# Mutating a minibinder against a DUF2218 domain

A lone tryptophan, set in a helix among histidines and basic residues, distinguished the binding site on the target, a DUF2218 domain-containing protein from Hyphomicrobiales. All structures and effects on binding reported here came from computation, not experiment.

Target sequence: MLIATSRVLTSHGGRYLQQLCKHWSHRFEVEHGVDTGRIAFSAQSSLELSSDDEALTLVLSCADAAGLEAMKGVVEEHLRRFAFREALVFDWADAASG

Starting 83-residue binder: LPLDLVVRMRKGLEEMEIFAYRDEKTGNVIVIVIIRTFDENGNIVGEIEERLELPPEPPEEYREVVRQVAKNYIPIFLSDSPY

Predicted starting complex, target first:
Amino acid sequence: MLIATSRVLTSHGGRYLQQLCKHWSHRFEVEHGVDTGRIAFSAQSSLELSSDDEALTLVLSCADAAGLEAMKGVVEEHLRRFAFREALVFDWADAASG
Amino acid sequence: LPLDLVVRMRKGLEEMEIFAYRDEKTGNVIVIVIIRTFDENGNIVGEIEERLELPPEPPEEYREVVRQVAKNYIPIFLSDSPY
């Protein structure tokens, strides 16, 4: 599995996490609590979310590099739409899971 | 409380409606997104409801907030993407 992590600076991460999880819960298998979420897009692709007062942390997992890059775009596009009052900065750190 | 119909649109056998209201006691903006699926005979065979509870807004900001939220959902609904 290939992994990409991003820590997105925002004081509204809990709200964005809830919006994403609720949006995808009728399309994918989703588990979420107050400040955490997990979305299984497929057997080969998932997103984990966690939030605190300072940031929304995103962990993408995908079986291949092309899929990982595509999912970054999907996640960013959705989050930017929910965050219509601020500009989010995504600095992805990629790693191979061995 | 009266619900404002913000958006109604159809794509094939799916229809999206977006309703909204402002809770005057709290100022919270409530947005309700309903997606219905129809069969070829026009019967409803599925319905999904998503309820968003947004931070408090003064009455003069309500329409702009609702318009912005509706803008978030229109391209998602019209997309052929599974996401």
């Amino acid at each position: 599995m290939l992994i990409a992590t991003s820590r997105v600076l925002t004081s509204h991460g809990g709200r964005y996490l809830q919006q994403l999880c609720k949006h995808w819960s009728h399309r994918f298998e989703v588990e979420h609590g107050v400040d955490t979420g997990r979305i299984a897009f497929s057997a080969q692709s998932s997103l984990e979310l966690s939030s605190d007062d300072e940031a929304l942390t995103l962990v993408l997992s995908c079986a291949d590099a092309a899929g990982l890059e595509a999912m970054k775009g999907v996640v960013e596009e959705h989050l930017r739409r929910f965050a219509f009052r601020e500009a989010l900065v995504f600095d992805w750190a990629d790693a191979a899971s061995g | 409380l009266p619900l404002d119909l913000v958006v109604r649109m159809r794509k094939g056998l799916e229809e999206m409606e977006i309703f909204a209201y402002r809770d005057e006691k709290t100022g919270n903006v409530i947005v309700i997104v309903i997606i219905r699926t129809f069969d070829e005979n026009g019967n409803i065979v599925g319905e999904i409801e998503e309820r968003l509870e947004l931070p408090p807004e003064p009455p003069e900001e309500y329409r702009e907030v609702v318009r912005q939220v509706a803008k978030n959902y229109i391209p998602i609904f019209l997309s052929d993407s599974p996401y």

Each candidate was made from, and compared with, the best design so far, called the reference.

## Strand 4 and helix 1 of the binder

The first candidate combined I48W in strand 4 with V69L, N72Y and P75Q in helix 1, and predicted affinity decreased. In the reference, binder Ile48 lay against target His26, and Val69 grazed target Phe84. Binder Asn72 and Pro75 rested on target Arg81, with Asn72 hydrogen-bonding to its backbone. The larger replacements may have crowded these surfaces, but the candidate could not be placed reliably, and no single mutation could be blamed.

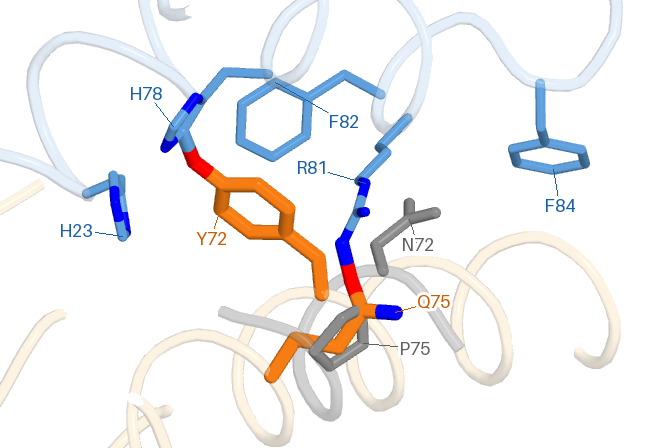
N72Y and P75Q near target His78, Arg81, Phe82 and Phe84, with old side chains in gray, new ones in orange and target residues in blue. Throughout, dashed lines are the polar contacts of just the one model drawn; some don't hold up in repeat predictions, and the text doesn't count them.

L52V, in strand 4, was predicted to be tolerated, with no clear gain, and was not kept. Leucine and valine both only brushed target Gln19, which may explain the indifference. Elsewhere, binder Leu54 reached target Phe84, while binder Pro55 left target Arg15.

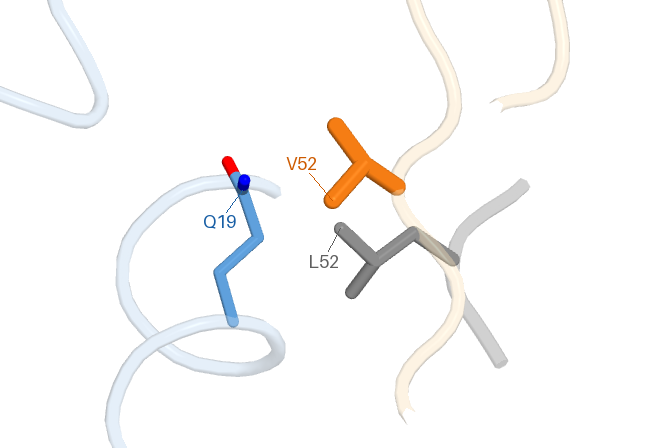
L52V beside target Gln19.

## The C-terminal residue and the target's aromatic surfaces

Y83F, at the binder's C terminus, was predicted to destabilize the complex. Tyr83 had occupied a hydrophobic pocket of target Trp24, Phe28, Phe41, Met71 and Val74, while its backbone hydrogen-bonded to target His23, Trp24 and His78. The candidate had no dependable binding mode. Phenylalanine lacks only the hydroxyl, so these ring and backbone contacts did not explain the loss.

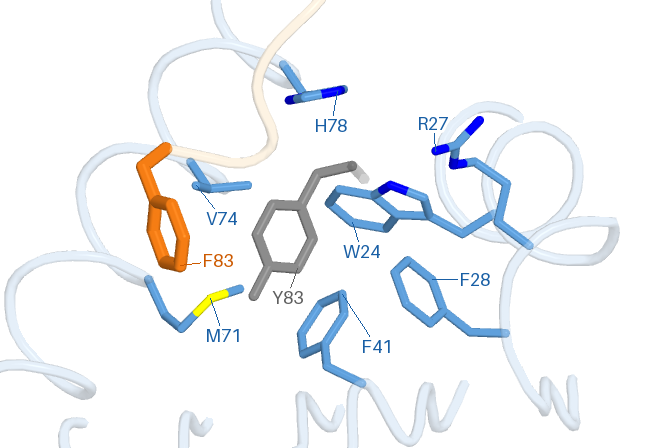
Y83F laid onto the reference pose among target Trp24, Phe28, Phe41, Met71 and Val74.

With Y73R in helix 1, the modelled interface improved, and this candidate became the reference. The tyrosine had only skimmed target His23 and Phe82, whereas the arginine lay against Phe82. The binder also shifted, bringing its Ile76 onto target Arg81 and its Pro55 off target Arg15. A flexible chain ending in a flat cationic group may have suited the aromatic surface better than a rigid ring.

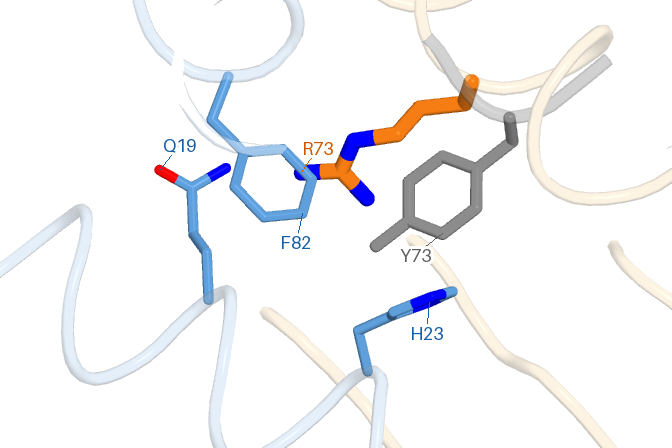
Y73R with target Gln19, His23 and Phe82.

Combining E47F, I48D, R73A and Y83V decreased predicted affinity sharply. In the reference, binder Glu47 made a backbone hydrogen bond to target His26, and binder Ile48 leaned on the same histidine. Binder Arg73 met target Phe82, and Tyr83 filled the pocket. No credible complex emerged. Valine was probably too short to replace the tyrosine, although the other mutations could have contributed.

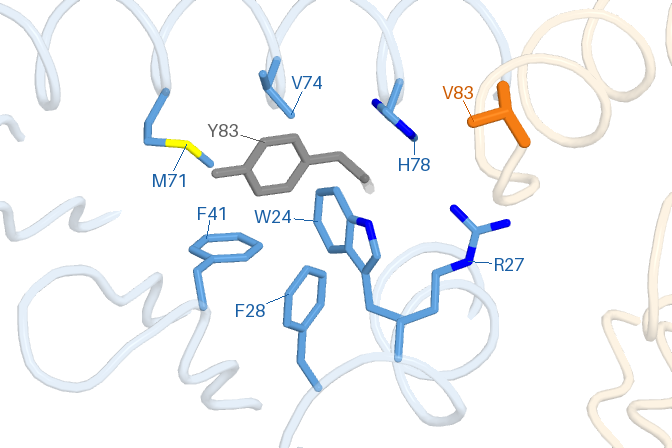
Y83V superimposed on the reference pose, with target Trp24, Phe28, Phe41, Met71 and Val74.

## Strand 4 and the adjoining loop

G46Y in strand 4, paired with Q68F in helix 1, was predicted to be severely damaging. Binder Gly46 had lain at the fringe of target His26, and Gln68 against target Phe84. There may have been too little room for one or both new rings, but the candidate's placement was too uncertain to show this.

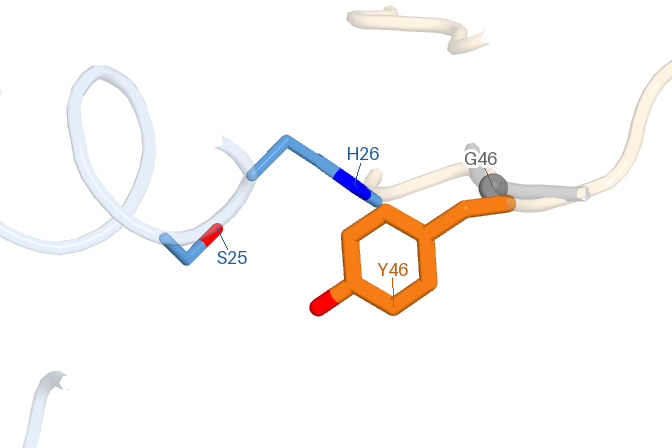
G46Y overlaid on the reference pose near target Ser25 and His26.

I48V with P75A increased predicted affinity, and both were carried forward. Binder Val48 touched target Lys22 as well as His26, while Ala75 kept the proline's contact with target Arg81. Binder Glu14 and Ile35 also settled against target His26, and Glu50 against target Lys22, although the backbone of Tyr83 lost its hydrogen bond to target His78. Smaller side chains may have allowed a closer approach, but neither mutation was tested alone.

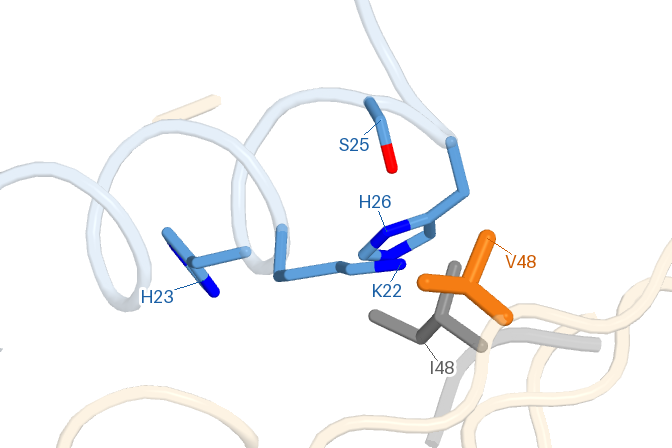
I48V beside target Lys22, His23, Ser25 and His26.

When L52V was joined by the loop mutation E57K, the modelled interface deteriorated greatly. Binder Leu52 had by then come to rest on target Gln19, while Glu57 made only marginal contact with target Arg85. The candidate lacked a trustworthy pose. L52V had been tolerated in an earlier background, and these contacts did not reveal whether one mutation or the pairing was responsible.

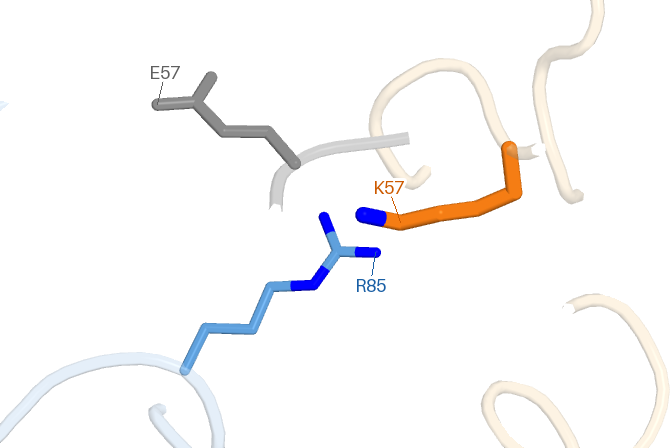
E57K laid onto the reference pose next to target Arg85.

## The target's histidine-rich helix

A candidate carrying V31I, F38Y, V48D and Q68D was predicted to destabilize the complex strongly. Binder Val31 and Phe38, in strand 3, had no persistent target contact, whereas Val48 lay on target Lys22 and His26, and Gln68 on target Phe84. Short, charged aspartates are costly to bury and may have suited these packing positions poorly, though no reliable model of the complex was obtained.

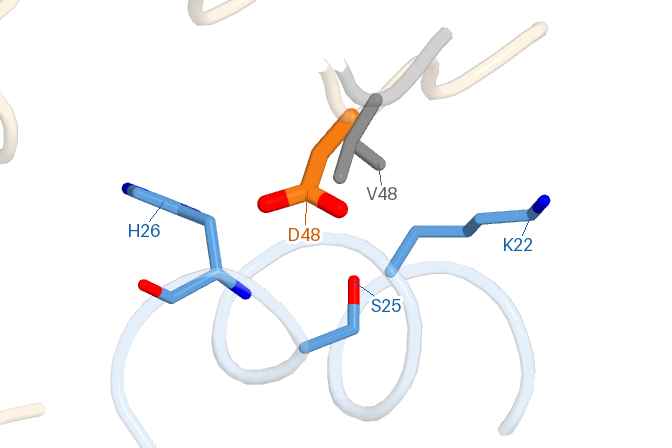
V48D superimposed on the reference pose with target Lys22, Ser25 and His26.

E14V, E50D, L54D and I76Y together brought a large decrease in predicted affinity. Binder Glu14 had hydrogen-bonded to target His26 and formed a salt bridge with target Arg27. Binder Glu50 had touched target Gln19 and Lys22, and Leu54 had touched target Arg15 and Phe84. Binder Ile76 had nestled among target His23, His78, Arg81 and Phe82. The candidate could not be positioned with confidence, leaving lost polar bonds, reduced packing and crowding as plausible causes.

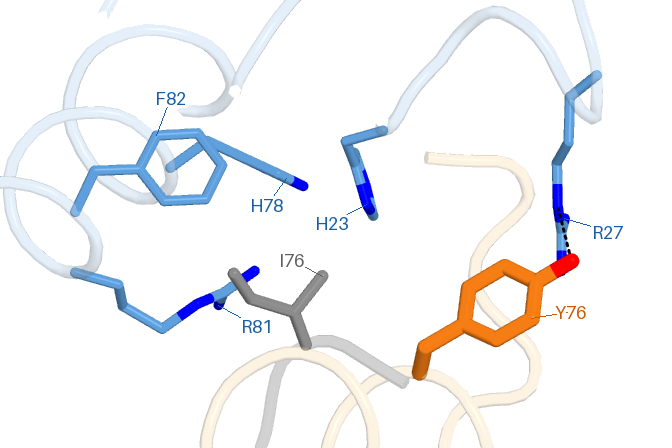
I76Y among target His23, Arg27, His78, Arg81 and Phe82.

On its own, V48Y was predicted to be damaging. The tyrosine retained contact with target Lys22 and His26 and added a backbone hydrogen bond to His26. However, binder Glu14 lost its hydrogen bond to that histidine, and neither it nor binder Ile35 still packed there. The bulky ring apparently gained its place at its neighbours' expense.

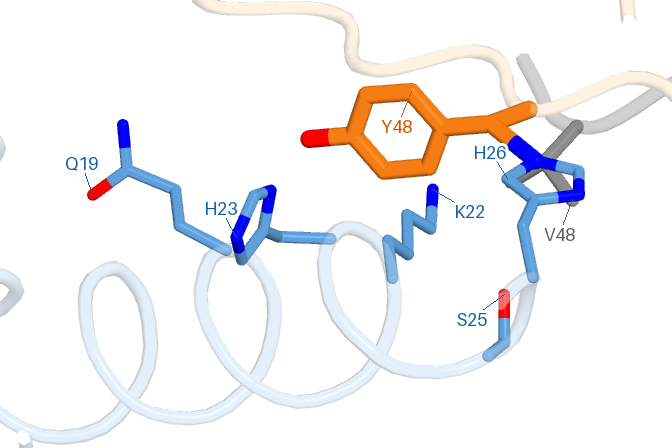
V48Y with target Gln19, Lys22, His23, Ser25 and His26.

## The target loop at Phe84 and Arg85

V69A, in helix 1, left predicted affinity essentially unchanged, and the reference stood. Alanine still reached target Phe84, suggesting that the valine's branches were dispensable. Binder Asn72 gained a hydrogen bond to target Arg81, perhaps offset by the loss of packing from binder Glu14, Glu50 and Leu54 onto target His26, Gln19 and Arg15, respectively.

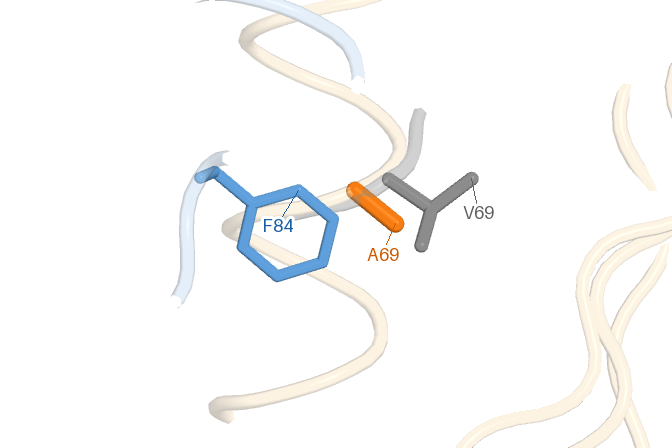
V69A beside target Phe84.

Pairing V69A with V65I, a helical turn away, was predicted to stabilize the complex, and both entered the reference. Binder Ala69 stayed on target Phe84, while Ile65, like the valine, only grazed target Phe84 and Arg85. Binder Leu54 exchanged target Arg15 for Arg85, and Glu14 ceased packing on target His26. Binder Asn72 met target Phe84 and traded its hydrogen bond to the backbone of target Arg81 for one to the side chain. Since V69A alone was neutral, the gain appeared to require V65I, possibly through repacking of its neighbours.

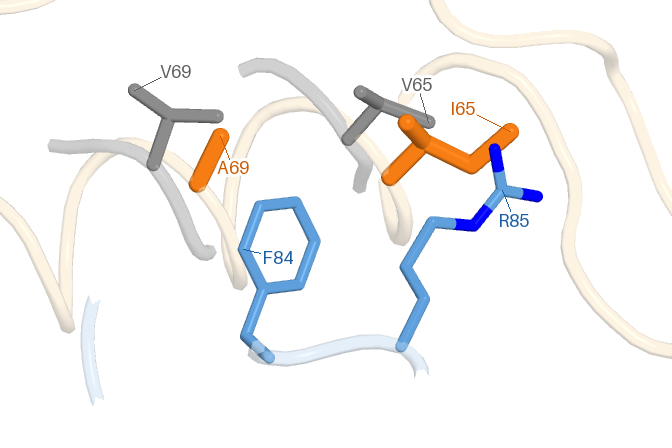
V69A and V65I near target Phe84 and Arg85.

With V29A, I35T, V45T and E57K, the modelled interface improved, and the whole set was retained. Binder positions 29 and 45 had no lasting target contact before or after. In strand 3, Thr35 replaced the isoleucine's packing on target His26 with side-chain and backbone hydrogen bonds. Binder Lys57 lay along target Arg85, as the glutamate had, and added a hydrogen bond to its backbone. These bonds plausibly helped, but no mutation was isolated, and E57K had also appeared in a pair predicted to be very damaging.

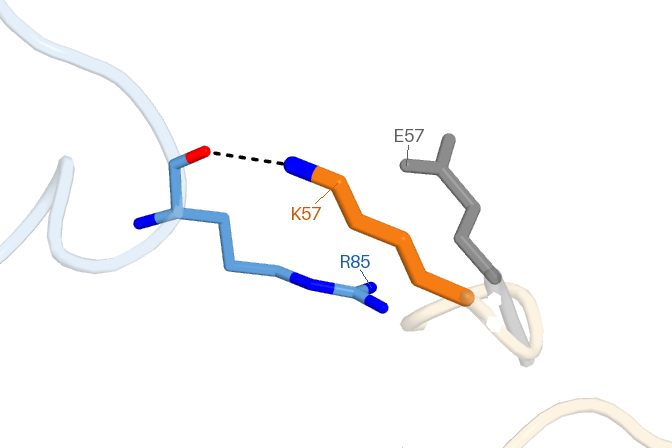
E57K alongside target Arg85.

The loop mutations K57Q and S81D decreased predicted affinity steeply. Binder Gln57 did not maintain the lysine's hold on target Arg85, and binder Asn72 lost its hydrogen bond to target Arg81. Binder Asp81, like the serine, scarcely reached target Arg27. The contacts pointed toward position 57, although an effect of the added negative charge could not be excluded.

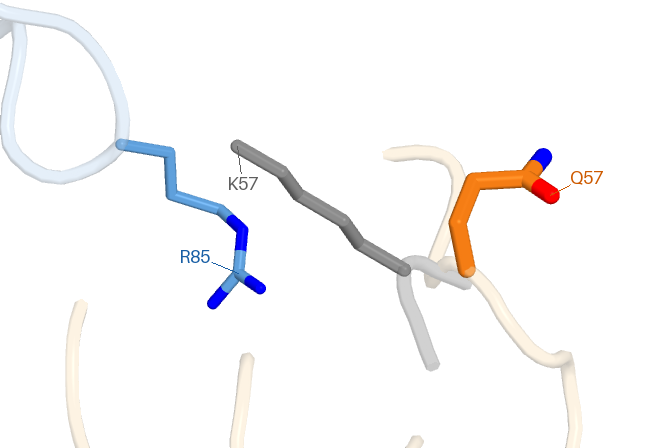
K57Q with target Arg85.

## The pocket at target Trp24

Y83A was predicted to be highly damaging. The binder's tyrosine had contacted target Trp24, Phe28, Phe41, Met71 and Val74, with backbone hydrogen bonds to target His23, Arg27 and His78. The alanine candidate found no convincing pose, presumably because a methyl group left the hydrophobic pocket largely empty.

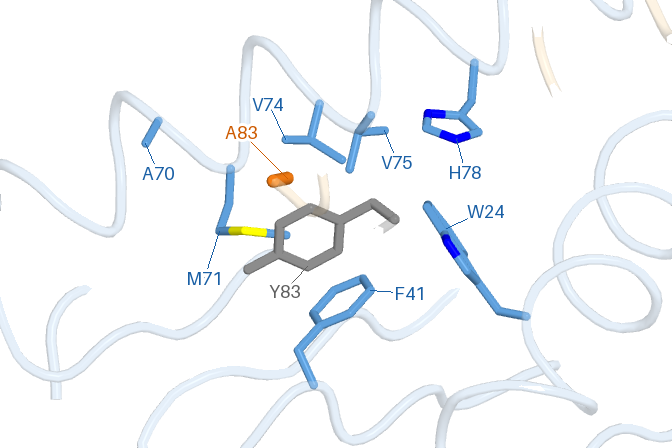
Y83A overlaid on the reference pose with target Trp24, Phe41, Met71, Val74 and His78.

## The whole interface

The best design carried V29A, I35T, V45T, I48V, E57K, V65I, V69A, Y73R and P75A. Its predicted affinity was far higher than that of the starting binder, and its interface was modelled with confidence.

Final sequence: LPLDLVVRMRKGLEEMEIFAYRDEKTGNAIVIVITRTFDENGNITGEVEERLELPPKPPEEYREIVRQAAKNRIAIFLSDSPY

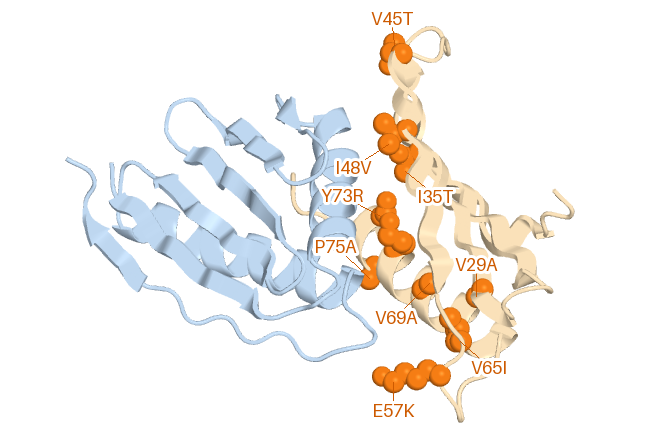
The final complex, with the target in pale blue, the binder in pale orange and side chains that differ from the start as orange spheres.

The predictions most clearly favored tyrosine at binder position 83, in the pocket around target Trp24, where even phenylalanine fell short. Around target Lys22, His26 and Arg27, they favored a compact hydrophobic side chain, binder Val48, accompanied by the polar Glu14 and Thr35. Against target Arg81, Phe82 and Phe84, the preferred binder helix offered a long Arg73, an aliphatic Ile76 and a hydrogen-bonding Asn72, with alanine sufficient at 69 and 75 and isoleucine at 65. Binder Gln68, Leu54 and Lys57 covered the target loop at Phe84 and Arg85, although the evidence for these came only from combined mutations.

The predictions argued against shrinking binder Tyr83 or placing a large ring at position 48. Less certainly, because the mutations came in groups, they also disfavored aspartate at binder packing positions 48, 54 and 68, and aromatic side chains at 46, 68, 72 and 76.